A protein surface that mixes oily side chains with charges and exposed backbone is awkward to bind. A partner has to cover the greasy parts while compensating polar groups for the water they lose. That was the problem facing a 64-residue minibinder against a G domain-containing protein from the Orbiliaceae.

The target sequence, possibly one domain of the protein: MQQIRILGAPGTGKKTLIGNLMMSCGIGLSTMEKLQRNGIQKYDQISEFFSKENIPLSFETSSGAWEITETNDSDVLFYVLDASTNPEANTMDFKIAGDATTGILERCSRVILVVNKMDKVDWSAEQFQLIVSQATGEIQGTGIAIKKLATVAVSALHGNNIIQKSGDPMWRTLVQTLDLGSIL

The starting binder: MRARRAFIEEFYDEDDGRRYRILFRLDEDGRPEYPLYVYVDDDDGDFSIVPFLDEDEFRERFVR

A model of the two together, with the target as the first chain:
């Protein structure tokens, strides 16, 4: 089972992304029943609910099984960025998380920049590129050589471009990006 | 009860403009085992889970 670490500044939508991944990629019937019975209706409530119920944050894709973990030796880092903010505000995440983020960057074989909230910028390719360019520059500024770096545009709240394509038809979904990185 | 696979079917309802996902198991005859759980995105970008207790209830909503 491969492991994913998810980082990003508060308010970038990490919990919503986790919730949408769980609902989209392999939720079981017994878990669905528990969610319905407990009135869970928001994606950002799912990770806490799973913790309370001792349900692992795991899912399956065509490349195998994945688990979202809090460890620093994960196989993939998802770094969540907010498309609706000033690009400079996103770079504070790397500076604030400094030593912890640096340690993960050195150990992870893959980094995926997940640019969230694309719906709030009407899926603007220009805004996406601005956010990615700033984040990539900050990674380069650390001096750490990243083996594999990918980028993806999503709306975690709406579940767009996670499994089902949204925005530019040429953009890979999050799941496609995750699976493709297992080959490359 | 025997271990059974869960299936996800997805469709778009043109009448309300929403995407629906149906989570179900198959019985020994290859038919959907009820209840079905229909997962639907809400207008606000959250979600609802709606159970359908039998085939008549499901067909009334989605098969006309």

Each round mutated the current lead, meaning the best design so far. All structures, and all calls on whether binding rose, fell or held, were computed rather than measured.

## Round 1: Isoleucine 49

The first mutation was isoleucine 49 to threonine, on the binder's fourth strand. The starting design had no reliable docked position, so the isoleucine's contacts were unknown. Our model estimated that the mutation diminished binding. The variant could not be placed either, leaving the loss unexplained, and isoleucine stayed.

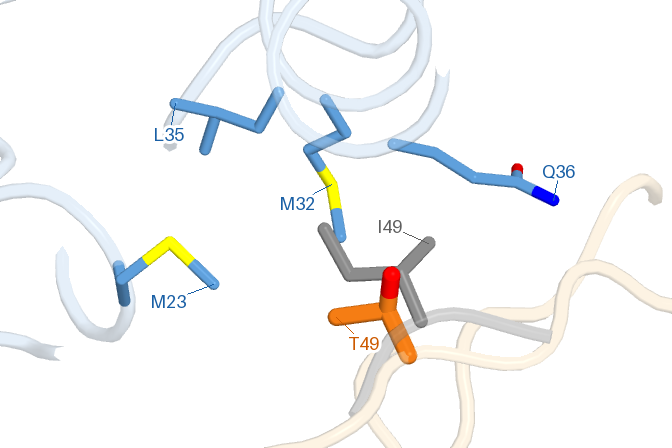
Isoleucine 49 (gray) to threonine (orange), with target Met23, Met32, Leu35 and Gln36 in blue. The close-ups each come from a single predicted structure, whose polar contacts are dashed; only those that persist from model to model count as bonds in the text.

## Round 2: Leucine 23

Next came leucine 23 to tyrosine, on the second strand, again with no known contacts beforehand. The computed verdict was greatly improved binding, and this became the current lead. The binder now settled with its tyrosine against target Gly28, Leu29 and Met32. The broad ring probably gave that nonpolar patch more to rest on.

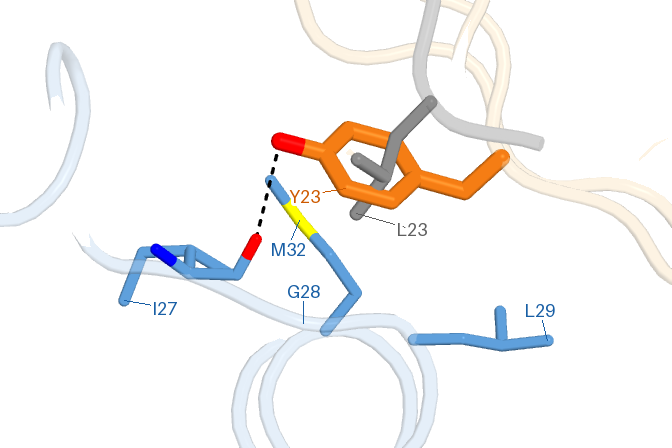
Leucine 23 to tyrosine, with target Ile27, Gly28, Leu29 and Met32.

## Round 3: Tyrosine 37

Tyrosine 37 to phenylalanine removed the hydroxyl from a third-strand ring lying on target Leu29, Glu33 and Gln36. All told, the variant was predicted to bind about the same, and it was set aside. Phenylalanine kept those neighbors and added target Met32, suggesting the hydroxyl was dispensable in this setting.

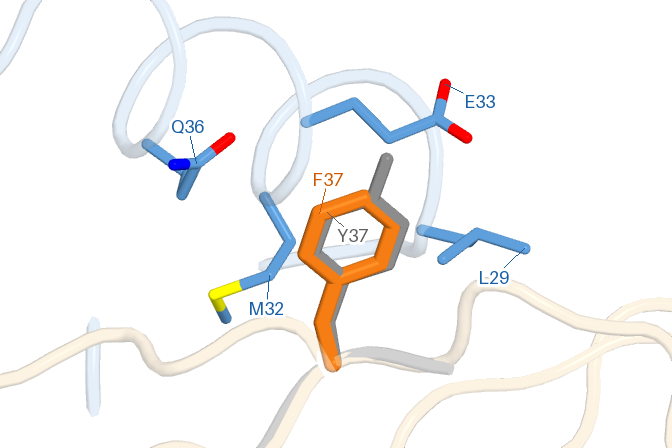
Tyrosine 37 to phenylalanine, with target Leu29, Met32, Glu33 and Gln36.

## Round 4: Tyrosine 39

On the same strand, tyrosine 39 to methionine replaced a residue that touched target Met23 and Met32 and hydrogen-bonded to target Tyr43. The mutation made the modelled binder bind better and was kept.

Methionine nestled against target Met23 and Tyr43, where a flexible, nonpolar chain may fit more easily. Elsewhere, binder Arg5 and Ala6 gained hydrogen bonds to target backbone, binder Arg21 lost one, and binder Tyr23 left target Gly28 and Leu29. Some of the benefit may have come from this resettling.

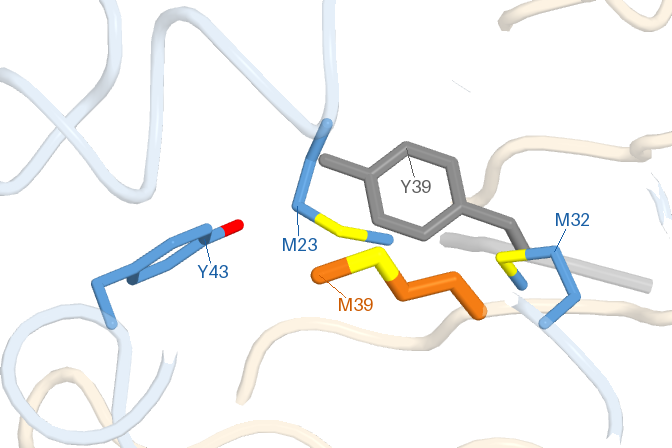
Tyrosine 39 to methionine, with target Met23, Met32 and Tyr43.

## Round 5: Tyrosine 37 again

Tyrosine 37 to phenylalanine was tried in the new lead, where the ring touched target Leu29, Met32 and Glu33. With it in place, the binder was expected to bind far worse, so tyrosine stayed. The ring lost target Leu29, and binder Arg5 switched a backbone partner from target Glu60 to Gly26. These small shifts hardly explain the drop, but the mutation's effect evidently depended on its surroundings.

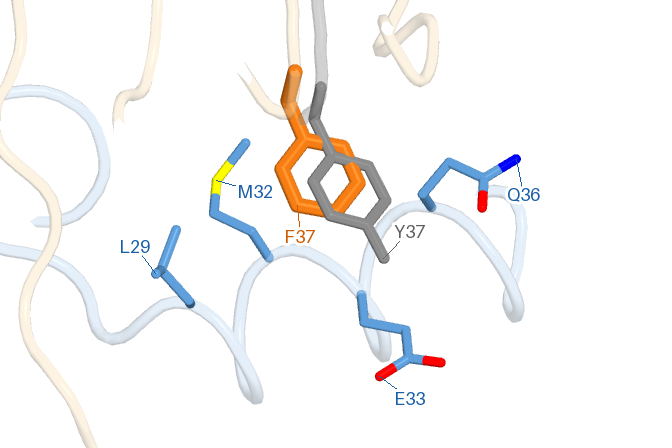
Tyrosine 37 to phenylalanine, beside target Leu29, Met32, Glu33 and Gln36.

## Round 6: Positions 5, 37 and 51

This round combined arginine 5 to proline, tyrosine 37 to phenylalanine and proline 51 to lysine. The arginine, in the N-terminal loop, had touched target Gly26 and hydrogen-bonded to the backbone of Cys25 and Glu60. The tyrosine sat as before, and the fourth-strand proline lay on target Gln36.

The variant was predicted to bind far less tightly than the current lead and was dropped. It had no dependable docked structure, and no single mutation could be blamed, although phenylalanine alone had already been costly.

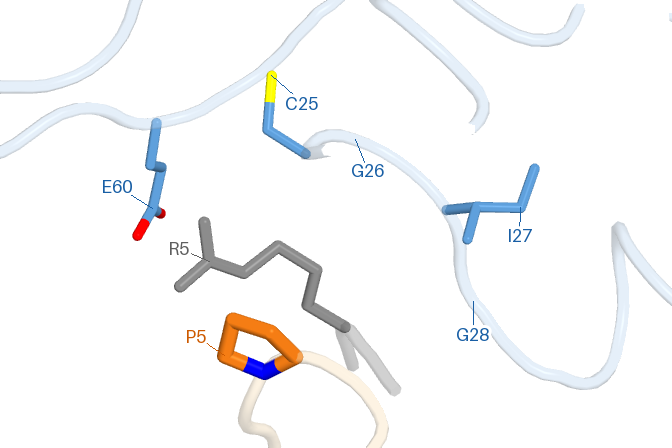
Arginine 5 to proline, overlaid on the earlier design's pose, with target Cys25 through Gly28 and Glu60.

## Round 7: Arginine 2

Arginine 2 to serine changed a loop residue with no lasting target contact. Our model estimated essentially unchanged binding, and the lead stood. Serine only grazed target Glu60, while binder Arg5 lost its hydrogen bond to that residue's backbone, apparently at little cost.

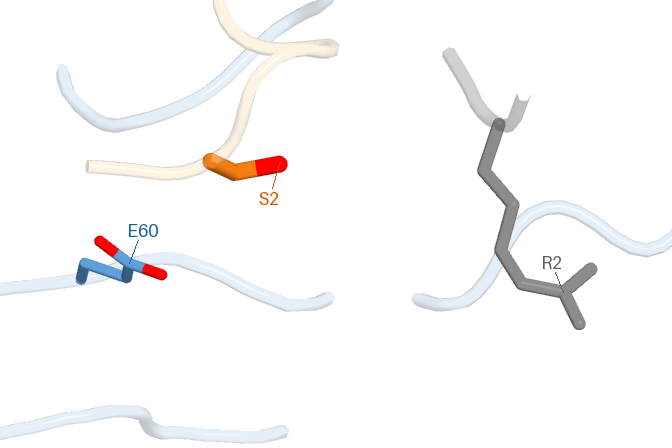
Arginine 2 to serine near target Glu60, with the old binder overlaid on the new pose.

## Round 8: Positions 3, 5 and 46

Alanine 3 to aspartate, arginine 5 to proline and aspartate 46 to glutamate came together. The loop alanine had brushed target Ser30, the arginine had bonded to target backbone, and the fourth-strand aspartate had formed a salt bridge with target Lys42. The computed verdict was improved binding, and all three were carried forward.

Binder Asp3 hydrogen-bonded to the backbone of target Leu29, Ser30 and Thr31, and to the Ser30 side chain. This resembled helix capping, in which a carboxylate satisfies the free NH groups at a helix's start. Binder Pro5 rested on target Gly26, binder Glu46 kept the salt bridge, and binder Gly45 gained a backbone hydrogen bond with target Tyr43. The cap is an attractive explanation, but its share was not isolated.

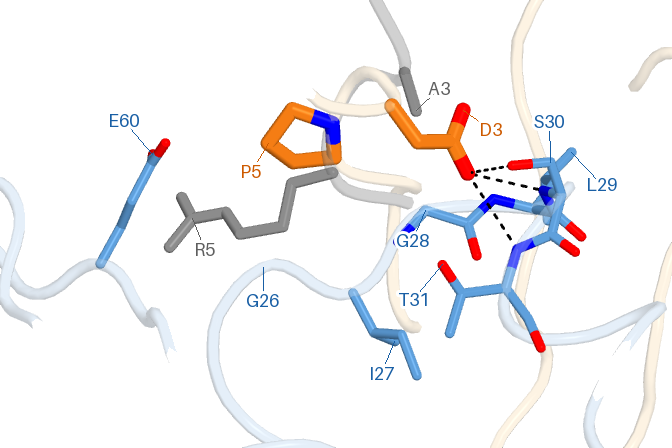
Arginine 5 to proline and alanine 3 to aspartate, with target Gly26 through Thr31 and Glu60.

## Round 9: Proline 5

Proline 5 to serine altered the loop residue resting on target Gly26. Overall, predicted binding was about the same, and proline stayed. Serine held the contact and added a hydrogen bond to that glycine's backbone, perhaps offsetting the loss of proline's rigidity.

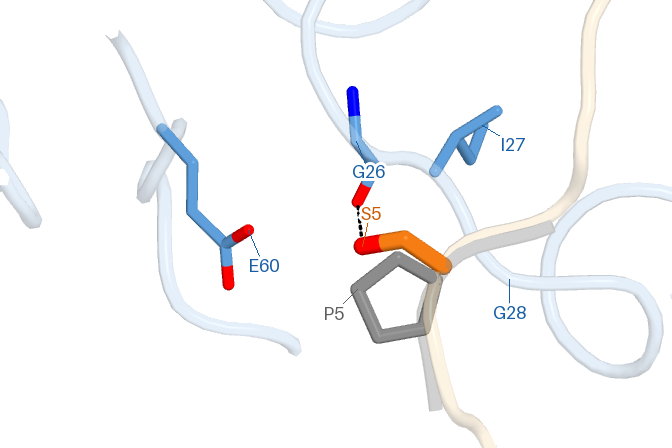
Proline 5 to serine, with target Gly26, Ile27, Gly28 and Glu60.

## Round 10: Tyrosine 23

Tyrosine 23 to tryptophan enlarged a ring that by now touched target Met23, Ile27 and Met32 and hydrogen-bonded to the Met23 backbone. The mutation made modelled binding worse and was discarded. Tryptophan kept only target Met32, while binder Ala6 lost its hold on target Ile27 and Leu29, and binder Ile8 left target Ser24. The bulkier ring may have nudged its neighbors away.

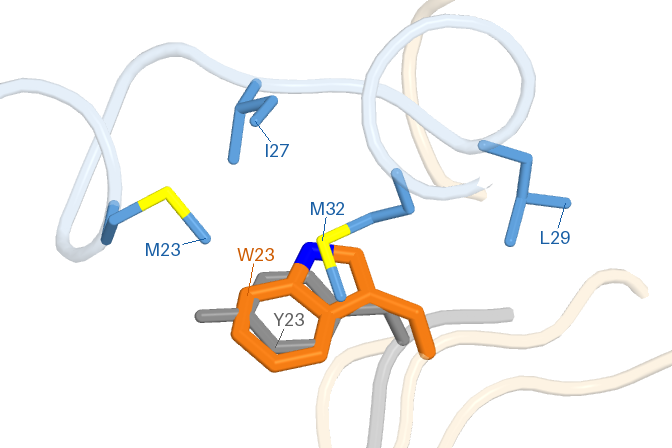
Tyrosine 23 to tryptophan, with target Met23, Ile27, Leu29 and Met32.

## Round 11: Arginine 4

Arginine 4 to glutamate reversed a loop charge that skimmed target Ile27, Gly28 and Leu29. With glutamate in place, the binder was expected to bind much the same, so arginine remained. Contact stayed faint, suggesting that the side chain mostly faced water.

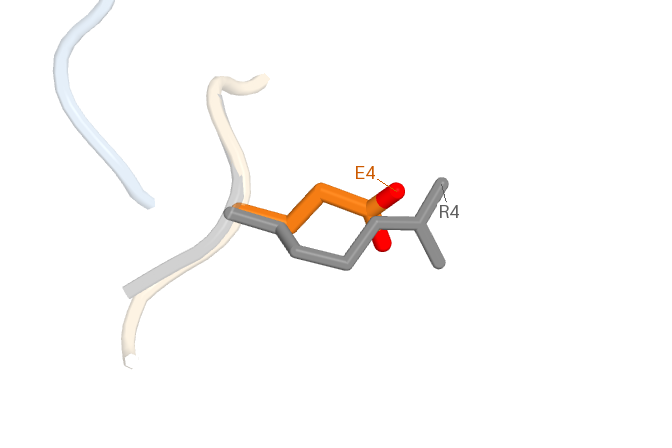
Arginine 4 to glutamate, with no target residue near enough to draw.

## Round 12: Glutamate 46

Glutamate 46 to glycine removed the side chain paired with target Lys42. The variant was predicted to bind much less tightly than the current lead and was rejected. Glycine made only glancing contact with target Gln41, Lys42 and Tyr43, and binder Tyr37 lost target Leu29. The missing salt bridge, and possibly a floppier strand, likely outweighed new hydrogen bonds from binder Tyr12 and Arg19 to target Asn160 and Asn20.

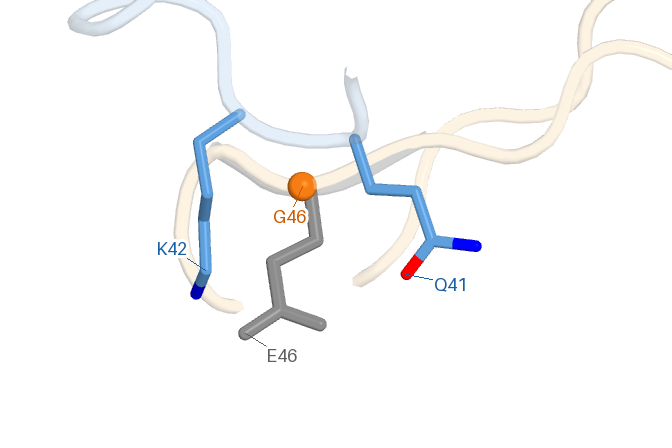
Glutamate 46 to glycine, with target Gln41 and Lys42.

## Round 13: Positions 4, 25 and 48

The mutations were arginine 4 to histidine, arginine 25 to tryptophan and serine 48 to leucine. Binder Arg25, on the second strand, had leaned on target Leu29, while the other two scarcely reached the target. Our model estimated that the trio diminished binding, and none was kept.

Tryptophan spread over target Gly28, Leu29 and Met32, while histidine and leucine stayed peripheral. Binder Ala6 shifted from target Leu29 to Ile27. The contacts did not clearly explain the loss.

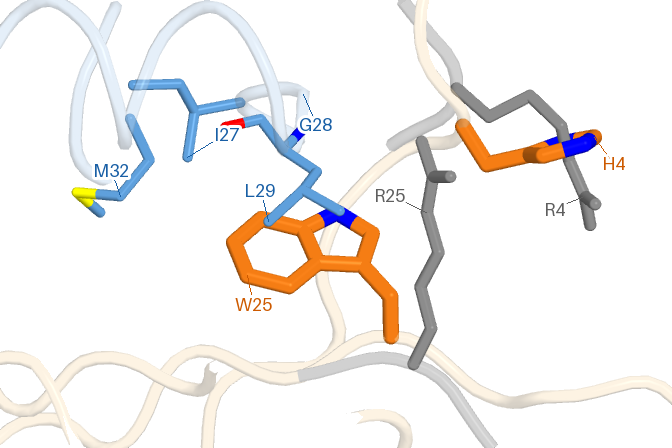
Arginine 25 to tryptophan and arginine 4 to histidine, with target Ile27, Gly28, Leu29 and Met32.

## Round 14: Aspartate 3

Aspartate 3 to glutamate lengthened the side chain capping target Leu29 through Thr31. The computed verdict was reduced binding, so aspartate stayed. Glutamate kept most contacts but bonded to the side chain of target Thr31 instead of its backbone. The shorter acid probably fitted the helix end more precisely.

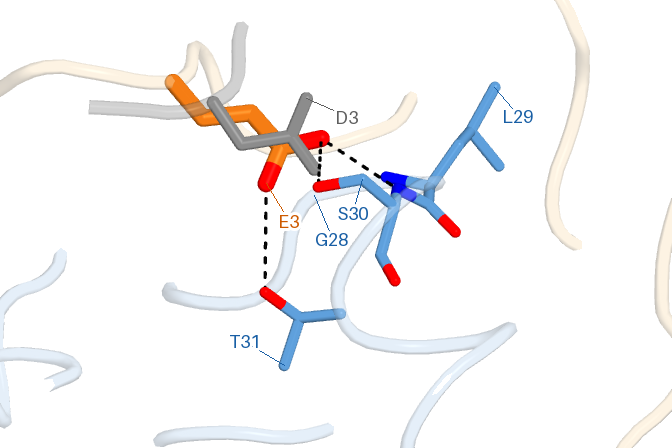
Aspartate 3 to glutamate, with target Gly28, Leu29, Ser30 and Thr31.

## Round 15: Tyrosine 23 again

Tyrosine 23 to isoleucine put a branched chain in place of the ring lying among target Met23, Ile27 and Met32. All told, the variant was predicted to bind far more weakly, and tyrosine remained. Like tryptophan, isoleucine kept only target Met32 and lost the backbone hydrogen bond. New contacts from binder Glu10, Arg19 and Arg21 apparently could not replace tyrosine's reach and hydroxyl.

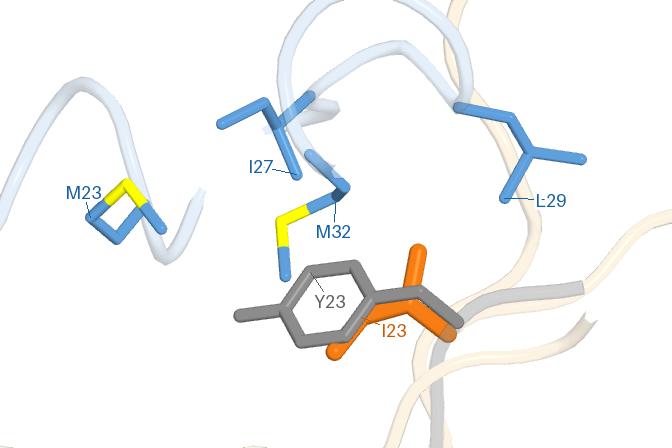
Tyrosine 23 to isoleucine, with target Met23, Ile27, Leu29 and Met32.

## Round 16: Positions 25, 37 and 51

Arginine 25 to aspartate joined tyrosine 37 to phenylalanine and proline 51 to lysine. Between them, the old residues had covered target Leu29, Met32, Glu33 and Gln36. The mutations left modelled binding about level and were not adopted.

Aspartate still touched target Leu29, phenylalanine added target Gln36, and lysine formed a salt bridge with target Glu33, while binder Asp41 stopped packing against target Tyr43. Gains may have balanced losses, or this lead may have tolerated phenylalanine better.

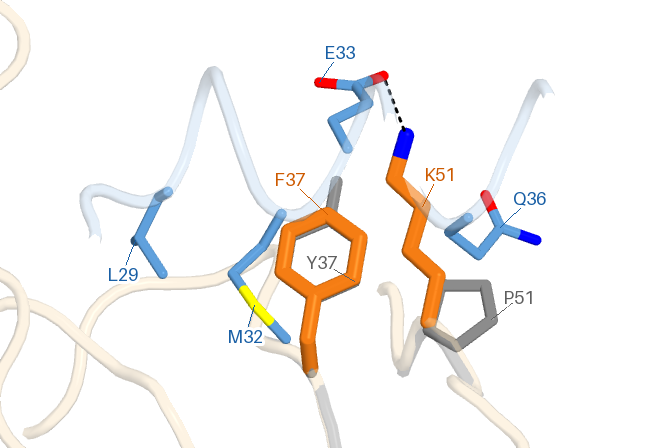
Tyrosine 37 to phenylalanine and proline 51 to lysine, with target Leu29, Met32, Glu33 and Gln36.

## Round 17: Isoleucine 8

Isoleucine 8 to methionine changed a first-strand residue lying against target Ser24. With methionine there, the binder was expected to bind about as well, and the lead stood. That contact faded, binder Asp3 lost its bond to the target Ser30 side chain, and binder Tyr37 left target Leu29, suggesting some slack in these interactions.

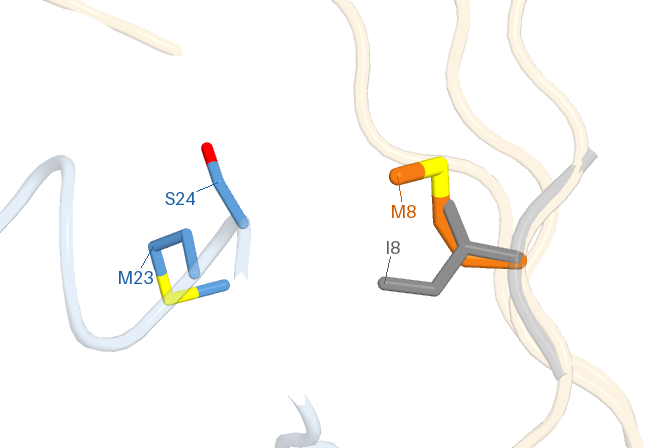
Isoleucine 8 to methionine, with target Met23 and Ser24.

## What this target wants

The best design emerged in round 8, with a confidently modelled interface and far better predicted binding than the start. It carried alanine 3 to aspartate, arginine 5 to proline, leucine 23 to tyrosine, tyrosine 39 to methionine and aspartate 46 to glutamate.

Its sequence: MRDRPAFIEEFYDEDDGRRYRIYFRLDEDGRPEYPLYVMVDDDDGEFSIVPFLDEDEFRERFVR

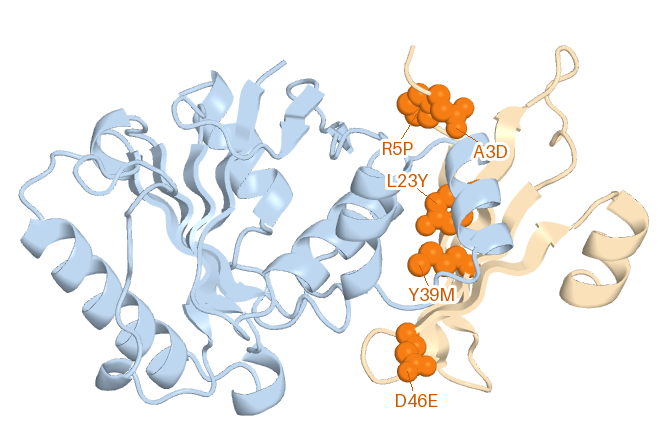
The final complex, with the target pale blue, the binder pale orange and mutated side chains as orange spheres.

The predictions favored a nonpolar center over target Met23, Ile27, Met32 and Tyr43. Binder position 23 did best with tyrosine, which offered both a ring and a hydrogen bond, and position 39 preferred flexible methionine. Binder Phe47 and Ile49 extended this surface toward target Ile40 and Leu35, though neither was varied in a docked design.

Around that center, the predictions favored two binder acids: a short aspartate at position 3 to cap the target helix, and a carboxylate at position 46 facing target Lys42. Binder positions 2, 4, 5 and 8 tolerated the single substitutions tried. The models argued against tryptophan or isoleucine at binder position 23, a longer acid at 3 and glycine at 46. Tyrosine was the safer choice at 37, where phenylalanine ranged from neutral to very costly depending on the rest of the binder.